# Reading a helical face of chorismate mutase: an antibody Fv, change by change

Chorismate mutase from Eubacteriaceae, possibly a single domain of it: MSELDLSEIREEIDRIDRQMIALFQKRLDCVCDVARYKHANGLPIFDETREKAVIAKRQAQVEPEIKAAVGQFMQAVMDTCKLVEADVIDQLEKFH

The starting binder, an antibody Fv with heavy and light variable domains: VH: EVQLVESGGGLVKPGGSLKLSCAASGFDFEDNSFSWVRQTPEKRLEWVAMIHRFIGGTYYPDSVKGRFTISRDNAKNTLYLQMSSLRSEDTAMYYCARTFLFLAFDYWGQGTLVTVSS VL: DIQMTQSPASQSASLGESVTITCLASQTVYFFLAWYQQKPGKSPQLLIYAYTSLADGVPSRFSGSGSGTKFSFKISSLQAEDFVSYYCQQGLLPPITFGGGTKLEIK

A model of the two together, with the target as the first chain:
Amino acid sequence: MSELDLSEIREEIDRIDRQMIALFQKRLDCVCDVARYKHANGLPIFDETREKAVIAKRQAQVEPEIKAAVGQFMQAVMDTCKLVEADVIDQLEKFH
Amino acid sequence: EVQLVESGGGLVKPGGSLKLSCAASGFDFEDNSFSWVRQTPEKRLEWVAMIHRFIGGTYYPDSVKGRFTISRDNAKNTLYLQMSSLRSEDTAMYYCARTFLFLAFDYWGQGTLVTVSS
Amino acid sequence: DIQMTQSPASQSASLGESVTITCLASQTVYFFLAWYQQKPGKSPQLLIYAYTSLADGVPSRFSGSGSGTKFSFKISSLQAEDFVSYYCQQGLLPPITFGGGTKLEIK
Repeated sequence: MSELDLSEIREEIDRIDRQMIALFQKRLDCVCDVARYKHANGLPIFDETREKAVIAKRQAQVEPEIKAAVGQFMQAVMDTCKLVEADVIDQLEKFH
Repeated sequence: EVQLVESGGGLVKPGGSLKLSCAASGFDFEDNSFSWVRQTPEKRLEWVAMIHRFIGGTYYPDSVKGRFTISRDNAKNTLYLQMSSLRSEDTAMYYCARTFLFLAFDYWGQGTLVTVSS
Repeated sequence: DIQMTQSPASQSASLGESVTITCLASQTVYFFLAWYQQKPGKSPQLLIYAYTSLADGVPSRFSGSGSGTKFSFKISSLQAEDFVSYYCQQGLLPPITFGGGTKLEIK
């Protein structure tokens, strides 16, 4: 009854991963819109102050024991999104 | 079930005006971006307007900029396209479409026909 | 503006065959490419977004591939309902633009 079943655990992780990927795609879509906005208004891609604020805000939403893990997670998500943002802006600059 | 239903198409003379509506149901209207896409008699698909979710930033191609205005009424779950200074080349089937990831369009209405003719 | 050049404009094929439709962008559109199916008298329906991702409910016989400026759309094992029109679309930069379409006809 309380025994772990690796197959069942992996199925649950797979379900969670599908949801995480769907939300990541939505986040990335928003980041692409930010890139278009920044390009249209001549704003810099990177905003270190904004990134630190986002990480701190997400860490405030969780228990102390996992704040460090949430910080690392959010940093990785934002670093990945910044790569796509930079690519989009590079493509936009080839027009002007 | 996601539904988009256009209305307001018809026959109009060059230089005239027409307002299209798109009634949406089955999803959170306010949290979604929308576009108007038209299909010409030659079957070419042409994007003509987009309105972004929440704040409602709007975008247009040069061919309609200044003549067409996209708007939304979040309380009524309705998208609009105000068209003015219509030209014969604006003759098309007009679809409203929900903007999906990466500016794809995942749901389209049935369309409403606009004919601009003398 | 990013121009999308779709080829061929029409294609004949038999049931059970495979076909490939090509879309060329005038500049890189990165991964921002979608494919649509349109049946006569109906509105377009999304098949593929992000150049390879199947929309919900789309059969696996449809697939997309390519990179940057050259994209391919493949239908494996053609079925009767597949003999309709197809369009590509770039979503990188407004104005959002579509290919000219491909009409697939049964031989």

Residues are numbered sequentially along each chain shown. H: and L: mark the binder's heavy and light chains; a residue without a prefix belongs to the target.

## The site

What does the binder face? A helical surface with acids (D29, D33, D87), bases (K26, R36), polar glutamines (Q25, Q91) and a greasy stretch (V84, V88, L92, F95). In the starting model, CDR-H3 covers Q25 to R36, while the light chain reaches C32, R36 and the stretch from D87 to F95. Every structure and every outcome here is computed, not measured in a laboratory.

## Around R36: CDR-H3 and CDR-L3

What happens with H:L103→Y + H:A104→S? In the starting design, H:L103 packs on R36 and H:A104 has no steady target contact. Predicted affinity increases, and this variant becomes the parent. H:Y103 keeps R36 and adds a hydrogen bond to D33, while H:S104 still touches nothing. Elsewhere, L:T28 now hydrogen-bonds to Q91, and L:Y30 extends onto V88 and Q91. Tyrosine's hydroxyl probably helps beside an acid, where leucine offers nothing polar.

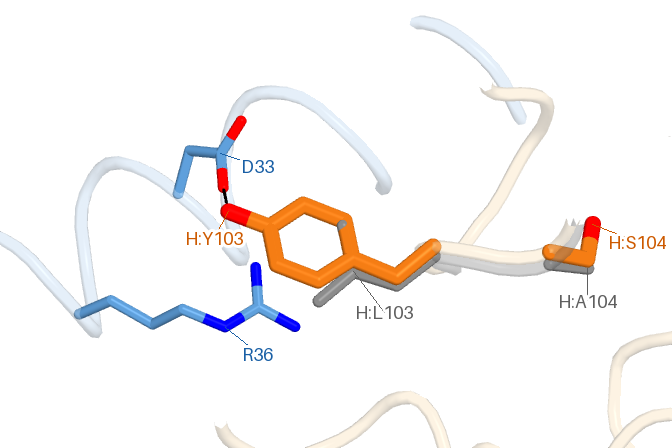
H:L103→Y + H:A104→S near D33 and R36, with the old side chains gray, the new ones orange and the target's residues blue. Dashes in these pictures mark polar contacts in a single prediction; the text follows the consensus of the predictions, so the two can differ.

Can CDR-L3 take L:G91→S + L:L92→R? Both parent residues hydrogen-bond to R36 through their backbones. The variant is predicted to bind far more weakly, and the parent stays. The model finds no placement it can trust, so no new contacts can be read. One likely problem is charge: arginine at L:92 brings a second positive group towards R36.

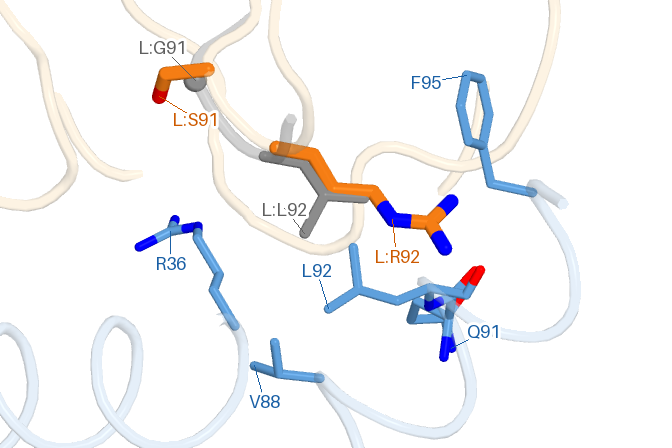
L:G91→S + L:L92→R laid onto the earlier design's pose, with R36, V88, Q91, L92 and F95.

What if both chains change, with H:L101→Y + L:G91→R + L:L93→Y? H:L101 packs on Q25, K26 and D29, L:G91 holds R36 by its backbone, and L:L93 rests on L92. There is a very large predicted loss, so the parent is kept. Again the pose is unreliable. All three side chains grow, so crowding is a fair guess, but nothing shows which one matters most.

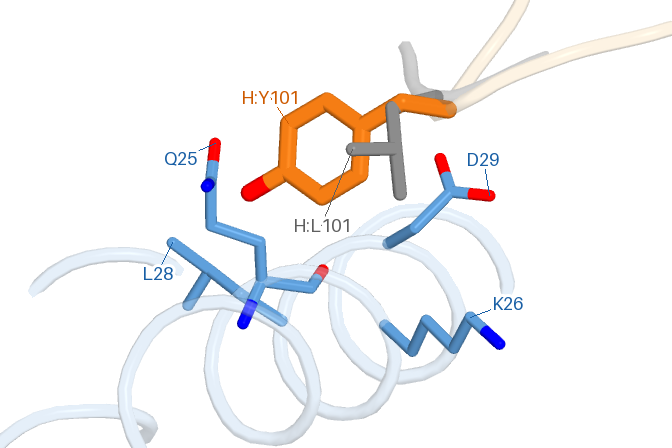
H:L101→Y laid onto the earlier design's pose, with Q25, K26, L28 and D29.

## Along D87, V88 and Q91: CDR-L1

How much depends on the tyrosines? Take H:Y103→A + L:T28→F + L:Y30→H. H:Y103 bonds to D33 and packs on R36; L:T28 bonds to and packs on Q91; L:Y30 bonds to D87 and covers D87, V88 and Q91. This variant is predicted to bind more weakly, and the parent remains. H:A103 only grazes D29, and L:H30 keeps D87 alone. L:F28 does touch Q91 and F95, and L:F31 gains V84. Those gains probably don't repay the surface given up by the smaller residues at H:103 and L:30.

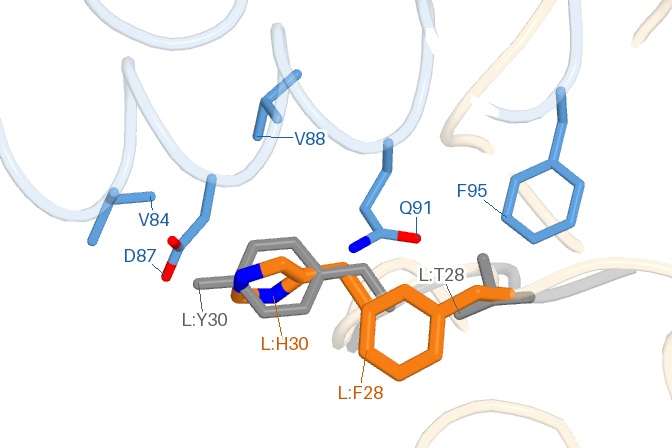
L:T28→F + L:Y30→H, with V84, D87, V88, Q91 and F95.

Now keep H:Y103 and make CDR-L1 greasier: L:T28→V + L:Y30→L. The parent residues hydrogen-bond to Q91 and D87 respectively, besides packing there. What is lost with those bonds? Less than one might fear: predicted affinity increases, and the variant becomes the parent. L:V28 still packs on Q91, L:L30 still covers D87, V88 and Q91, and L:F31 now reaches V84. Nonpolar side chains seem to suit this partly greasy surface, even at the cost of two hydrogen bonds.

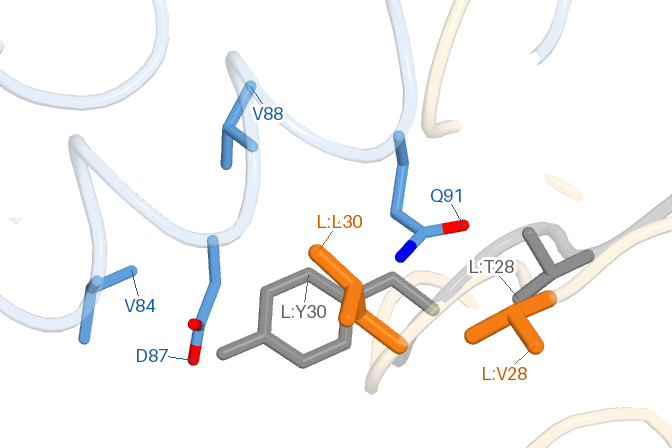
L:T28→V + L:Y30→L, with V84, D87, V88 and Q91.

## From F95 across to D29: CDR-L3 and the heavy-chain loops

Does the F95 end accept L:T52→S + L:L93→V + L:P94→L? L:L93 packs on L92 and F95, while the other two have no steady target contact. A predicted gain follows, and all three changes are carried forward. L:V93 keeps F95 but leaves L92, L:L94 just brushes F95, and L:S52 remains clear of the target. Nearby, L:L92 gains V88. A smaller nonpolar residue at L:93 appears compatible with F95, though the source of the gain can't be singled out.

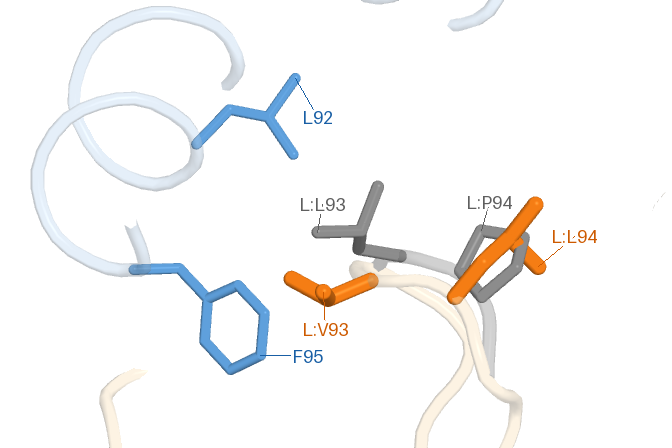
L:L93→V + L:P94→L beside L92 and F95.

Would more aromatic surface help in H:F102→W + H:Y103→I + L:V28→G? H:F102 packs on L28 and D29 and bonds to D29 by its backbone; H:Y103 bonds to D33 and packs on R36; L:V28 covers Q91. Predicted affinity decreases sharply, leaving the parent in place. H:W102 actually adds Q25 and C32 and keeps its backbone bond. But H:I103 has only R36, L:G28 hardly meets Q91, and H:L101 loses K26. Isoleucine can't replace tyrosine's polar contact with D33, which may be part of the cost.

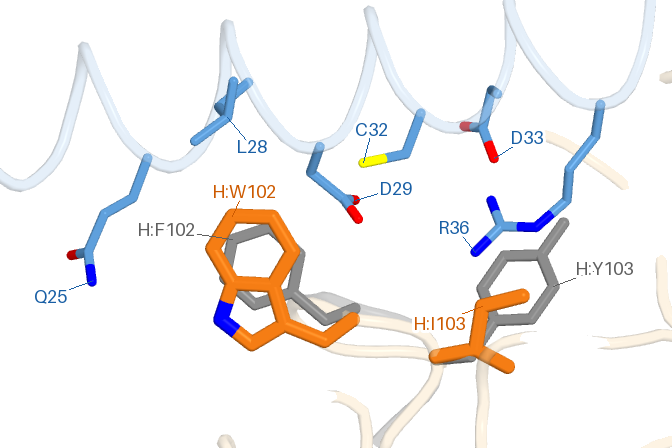
H:F102→W + H:Y103→I, with Q25, L28, D29, C32, D33 and R36.

Can residues that don't touch the target matter? Consider H:F34→L + H:I55→G + L:A55→M, none of which has a steady target contact. The variant is predicted to bind more tightly and becomes the parent. The new residues don't touch the target either. Around them, however, H:R53 forms a salt bridge with D29 and L:Y49 hydrogen-bonds to Q25. H:H52 no longer packs on D33, though it hydrogen-bonds to it. The new charge pairing is a plausible benefit; how the three changes bring it about is unclear.

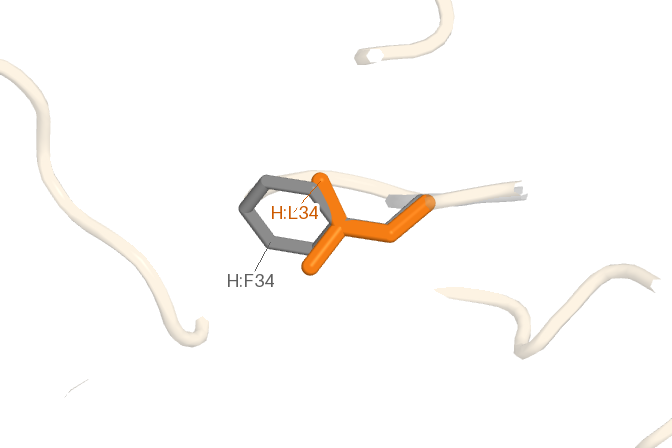
H:F34→L, with no target residue close enough to be drawn.

What about swapping shapes at the centre, with H:L101→F + L:F32→L? H:L101 packs on Q25, K26 and D29, and L:F32 on C32 and V88. The result is a severe predicted loss, and the parent stands. No dependable pose emerges, so the contacts can't say why. Perhaps each spot is sensitive to side-chain size, one being given a bulkier residue and the other a smaller one.

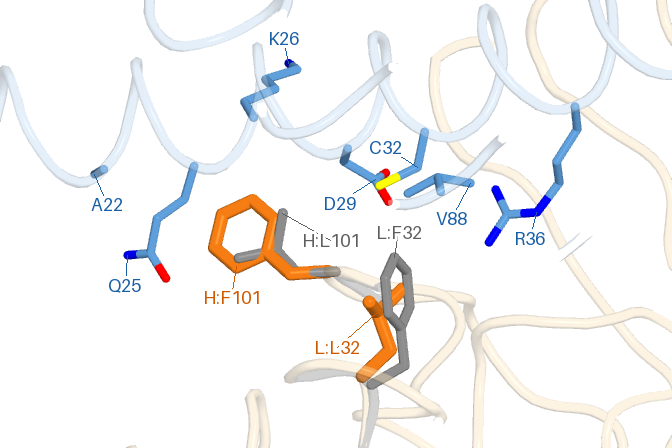
H:L101→F + L:F32→L, with A22, Q25, K26, D29, C32, R36 and V88.

## Between D33 and Q91: CDR-H3 with CDR-L1 and CDR-L3

Could a small polar residue stand in for tyrosine? Try H:Y103→N + L:L30→F + L:L92→V. H:Y103 serves D33 and R36, L:L30 covers D87, V88 and Q91, and L:L92 packs on V88 and Q91 besides its backbone bond to R36. The variant is predicted to bind much more weakly, so the parent is unchanged. H:N103 merely grazes D29 and R36, and both light-chain changes lose V88. H:R53 gains a salt bridge with D33 and L:V93 gains Q91 and L92, but H:H52 loses its bond to D33 and L:V28 its hold on Q91. Asparagine, smaller and not aromatic, probably covers too little.

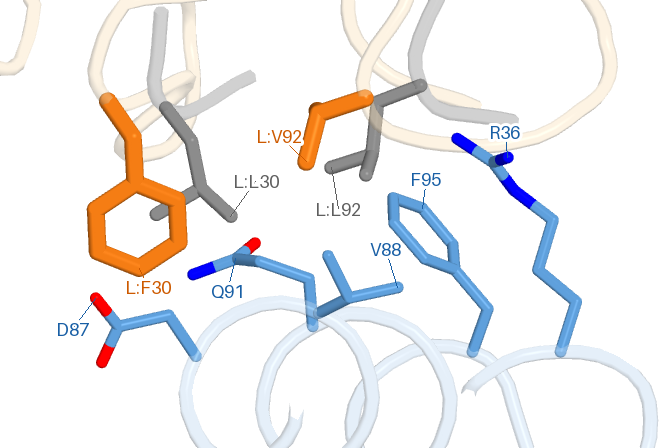
L:L30→F + L:L92→V, with R36, D87, V88, Q91 and F95.

And a greasy one? In H:Y103→L + L:Q27→T + L:L92→V, the parent's H:Y103 and L:L92 have the contacts just described, and L:Q27 packs on F95. Predicted affinity decreases, less drastically this time, and the parent is retained. H:L103 keeps R36 without the bond to D33. L:T27 holds F95, while L:V92 keeps its backbone bond and Q91 but not V88. L:V93 picks up Q91 and L92. The missing polar partner for D33 is a likely contributor.

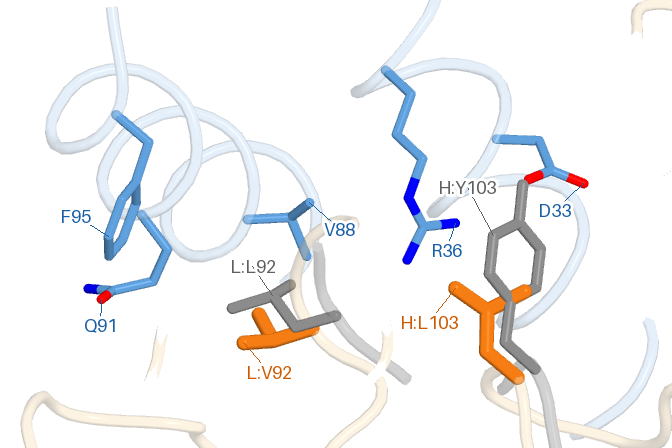
H:Y103→L + L:L92→V, with D33, R36, V88, Q91 and F95.

Then what of a charged one, in H:L34→M + H:Y103→R + L:V28→T? H:L34 has no steady target contact, H:Y103 pairs with D33 and R36, and L:V28 packs on Q91. A heavy predicted loss rules it out, and the parent continues. H:R103 still packs on R36, but now sets like charge beside like. L:T28 keeps Q91 and H:M34 stays clear of the target, while H:H52, H:R53 and H:F54 lose D33, D29 and C30. Repulsion between the two arginines is the simplest suspect.

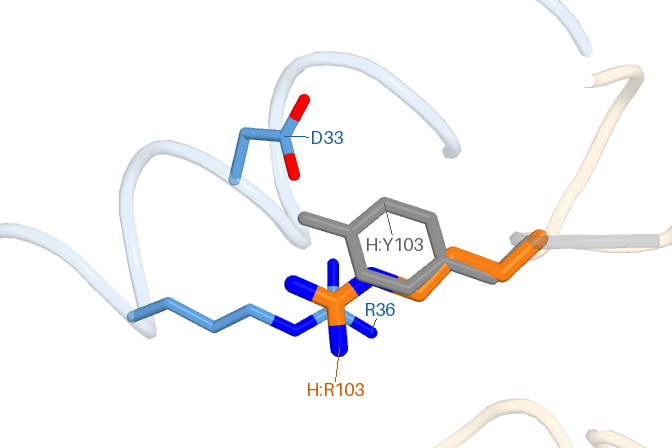
H:Y103→R beside D33 and R36.

## Centre and rim: the aromatics, L:G91 and CDR-H2

How replaceable are the central aromatics? Here the changes are H:F102→L + L:F32→Y + L:G91→M. H:F102 packs on L28, D29 and C32 with a backbone bond to D29, L:F32 packs on C32 and V88, and L:G91 bonds to R36 by its backbone. Predicted binding weakens greatly, and the parent holds. With no credible pose, the new contacts stay unknown. Methionine's bulk in place of glycine may be one difficulty.

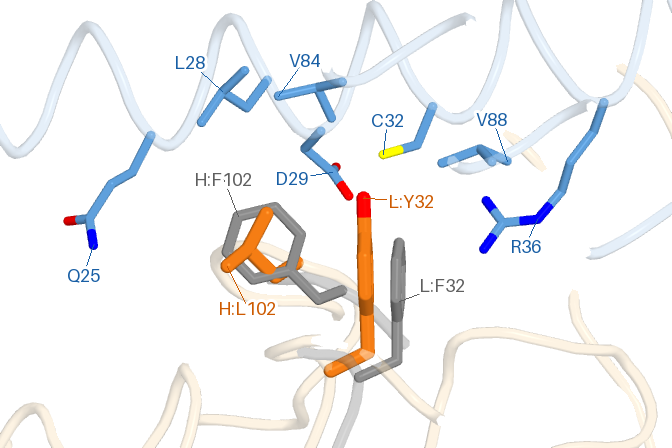
H:F102→L + L:F32→Y, with Q25, L28, D29, C32, R36, V84 and V88.

Might an acid near R36 do better? Look at L:F31→L + L:Y49→F + L:G91→D. L:F31 packs on V84, L:Y49 bonds to and packs on Q25, and L:G91 makes its backbone bond to R36. The answer is another very large predicted loss, with the parent retained and the pose again uncertain. Opposite charge near R36 evidently isn't enough here. Phenylalanine at L:49 also lacks the hydroxyl needed for a side-chain bond to Q25.

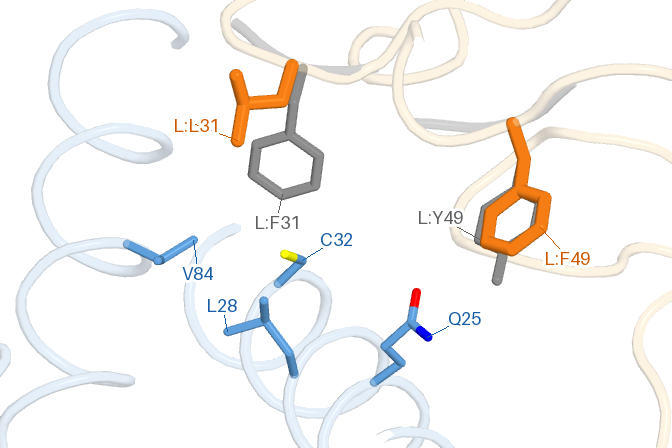
L:F31→L + L:Y49→F laid onto the earlier design's pose, with Q25, L28, C32 and V84.

Does CDR-H2 earn its place? The variant is H:R53→W + H:F54→I + L:L30→F. H:R53 has its salt bridge with D29, H:F54 packs on C30, and L:L30 covers D87, V88 and Q91. It is predicted to bind far more weakly, so the parent survives. H:W53 and H:I54 have no steady target contact, and L:F30 loses V88, though H:H52 gains packing on D33. Removing the positive partner of D29 probably hurts.

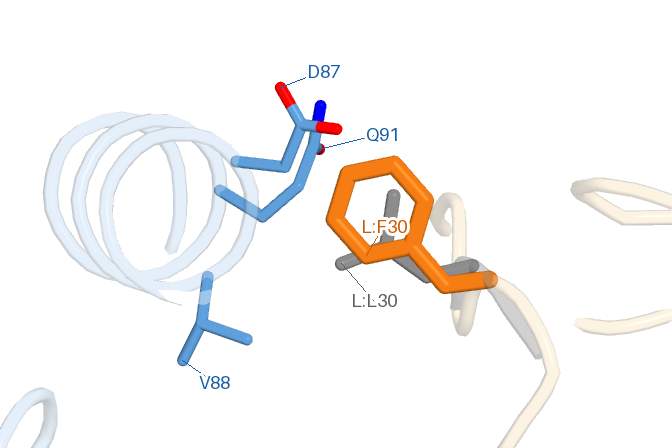
L:L30→F, with D87, V88 and Q91.

Last, how do the neighbours at the tip of CDR-H3 fare in H:F102→Y + H:Y103→G? H:F102 packs on L28, D29 and C32, and H:Y103 serves D33 and R36. Predicted affinity falls steeply, and the parent is not replaced. H:Y102 gains a bond to Q25 and keeps its backbone bond to D29, but loses C32. H:G103 only skims D29, and H:R53 and H:F54 lose D29 and C30. Glycine has no side chain to cover R36 or reach D33, a likely part of the loss.

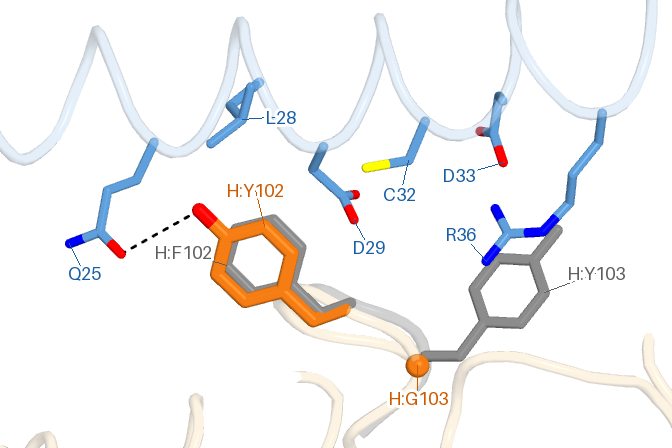
H:F102→Y + H:Y103→G, with Q25, L28, D29, C32, D33 and R36.

The overall best is therefore the parent formed with H:F34→L + H:I55→G + L:A55→M, which also carries the earlier accepted changes. Its predicted affinity is far better than the start's: VH: EVQLVESGGGLVKPGGSLKLSCAASGFDFEDNSLSWVRQTPEKRLEWVAMIHRFGGGTYYPDSVKGRFTISRDNAKNTLYLQMSSLRSEDTAMYYCARTFLFYSFDYWGQGTLVTVSS VL: DIQMTQSPASQSASLGESVTITCLASQVVLFFLAWYQQKPGKSPQLLIYAYSSLMDGVPSRFSGSGSGTKFSFKISSLQAEDFVSYYCQQGLVLPITFGGGTKLEIK

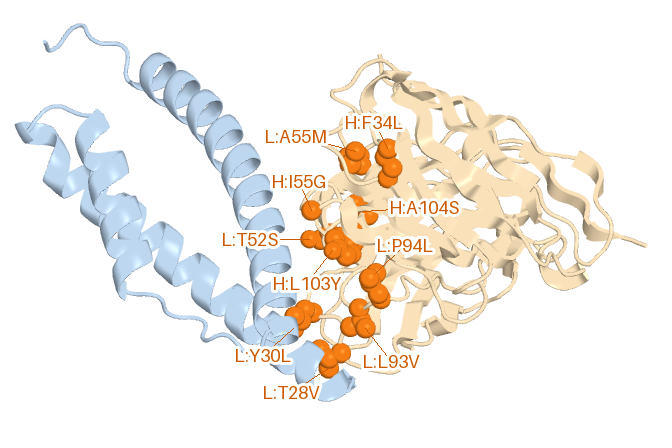
The whole final complex, target pale blue and binder pale orange, with side chains that differ from the start as orange spheres.

## What this target wants from a binder

The predictions favor tyrosine at H:103, where one side chain can both hydrogen-bond to D33 and pack on R36. Alanine, isoleucine, asparagine, leucine, arginine and glycine all appear in weaker variants, always alongside other changes. Beside it, they favor keeping H:L101 over Q25, K26 and D29, and H:F102 over L28, D29 and C32. A positive H:R53 suits D29, and H:F54 suits C30, though these two were only replaced together.

On the light chain, the predictions favor nonpolar side chains facing V84, V88 and Q91: valine at L:28, leucine at L:30 and L:92, phenylalanine at L:31 and L:32. Valine at L:93 is compatible with F95. L:Y49 offers Q25 a polar partner. L:G91 looks best left as glycine, since serine, arginine, methionine and aspartate all accompany large predicted losses.

What should be avoided? Extra positive charge near R36, side chains at L:91, and small residues at H:103. More contact is no guarantee either, as H:W102 shows. Because nearly every loss involves several changes at once, these are leads to test one at a time, not settled rules.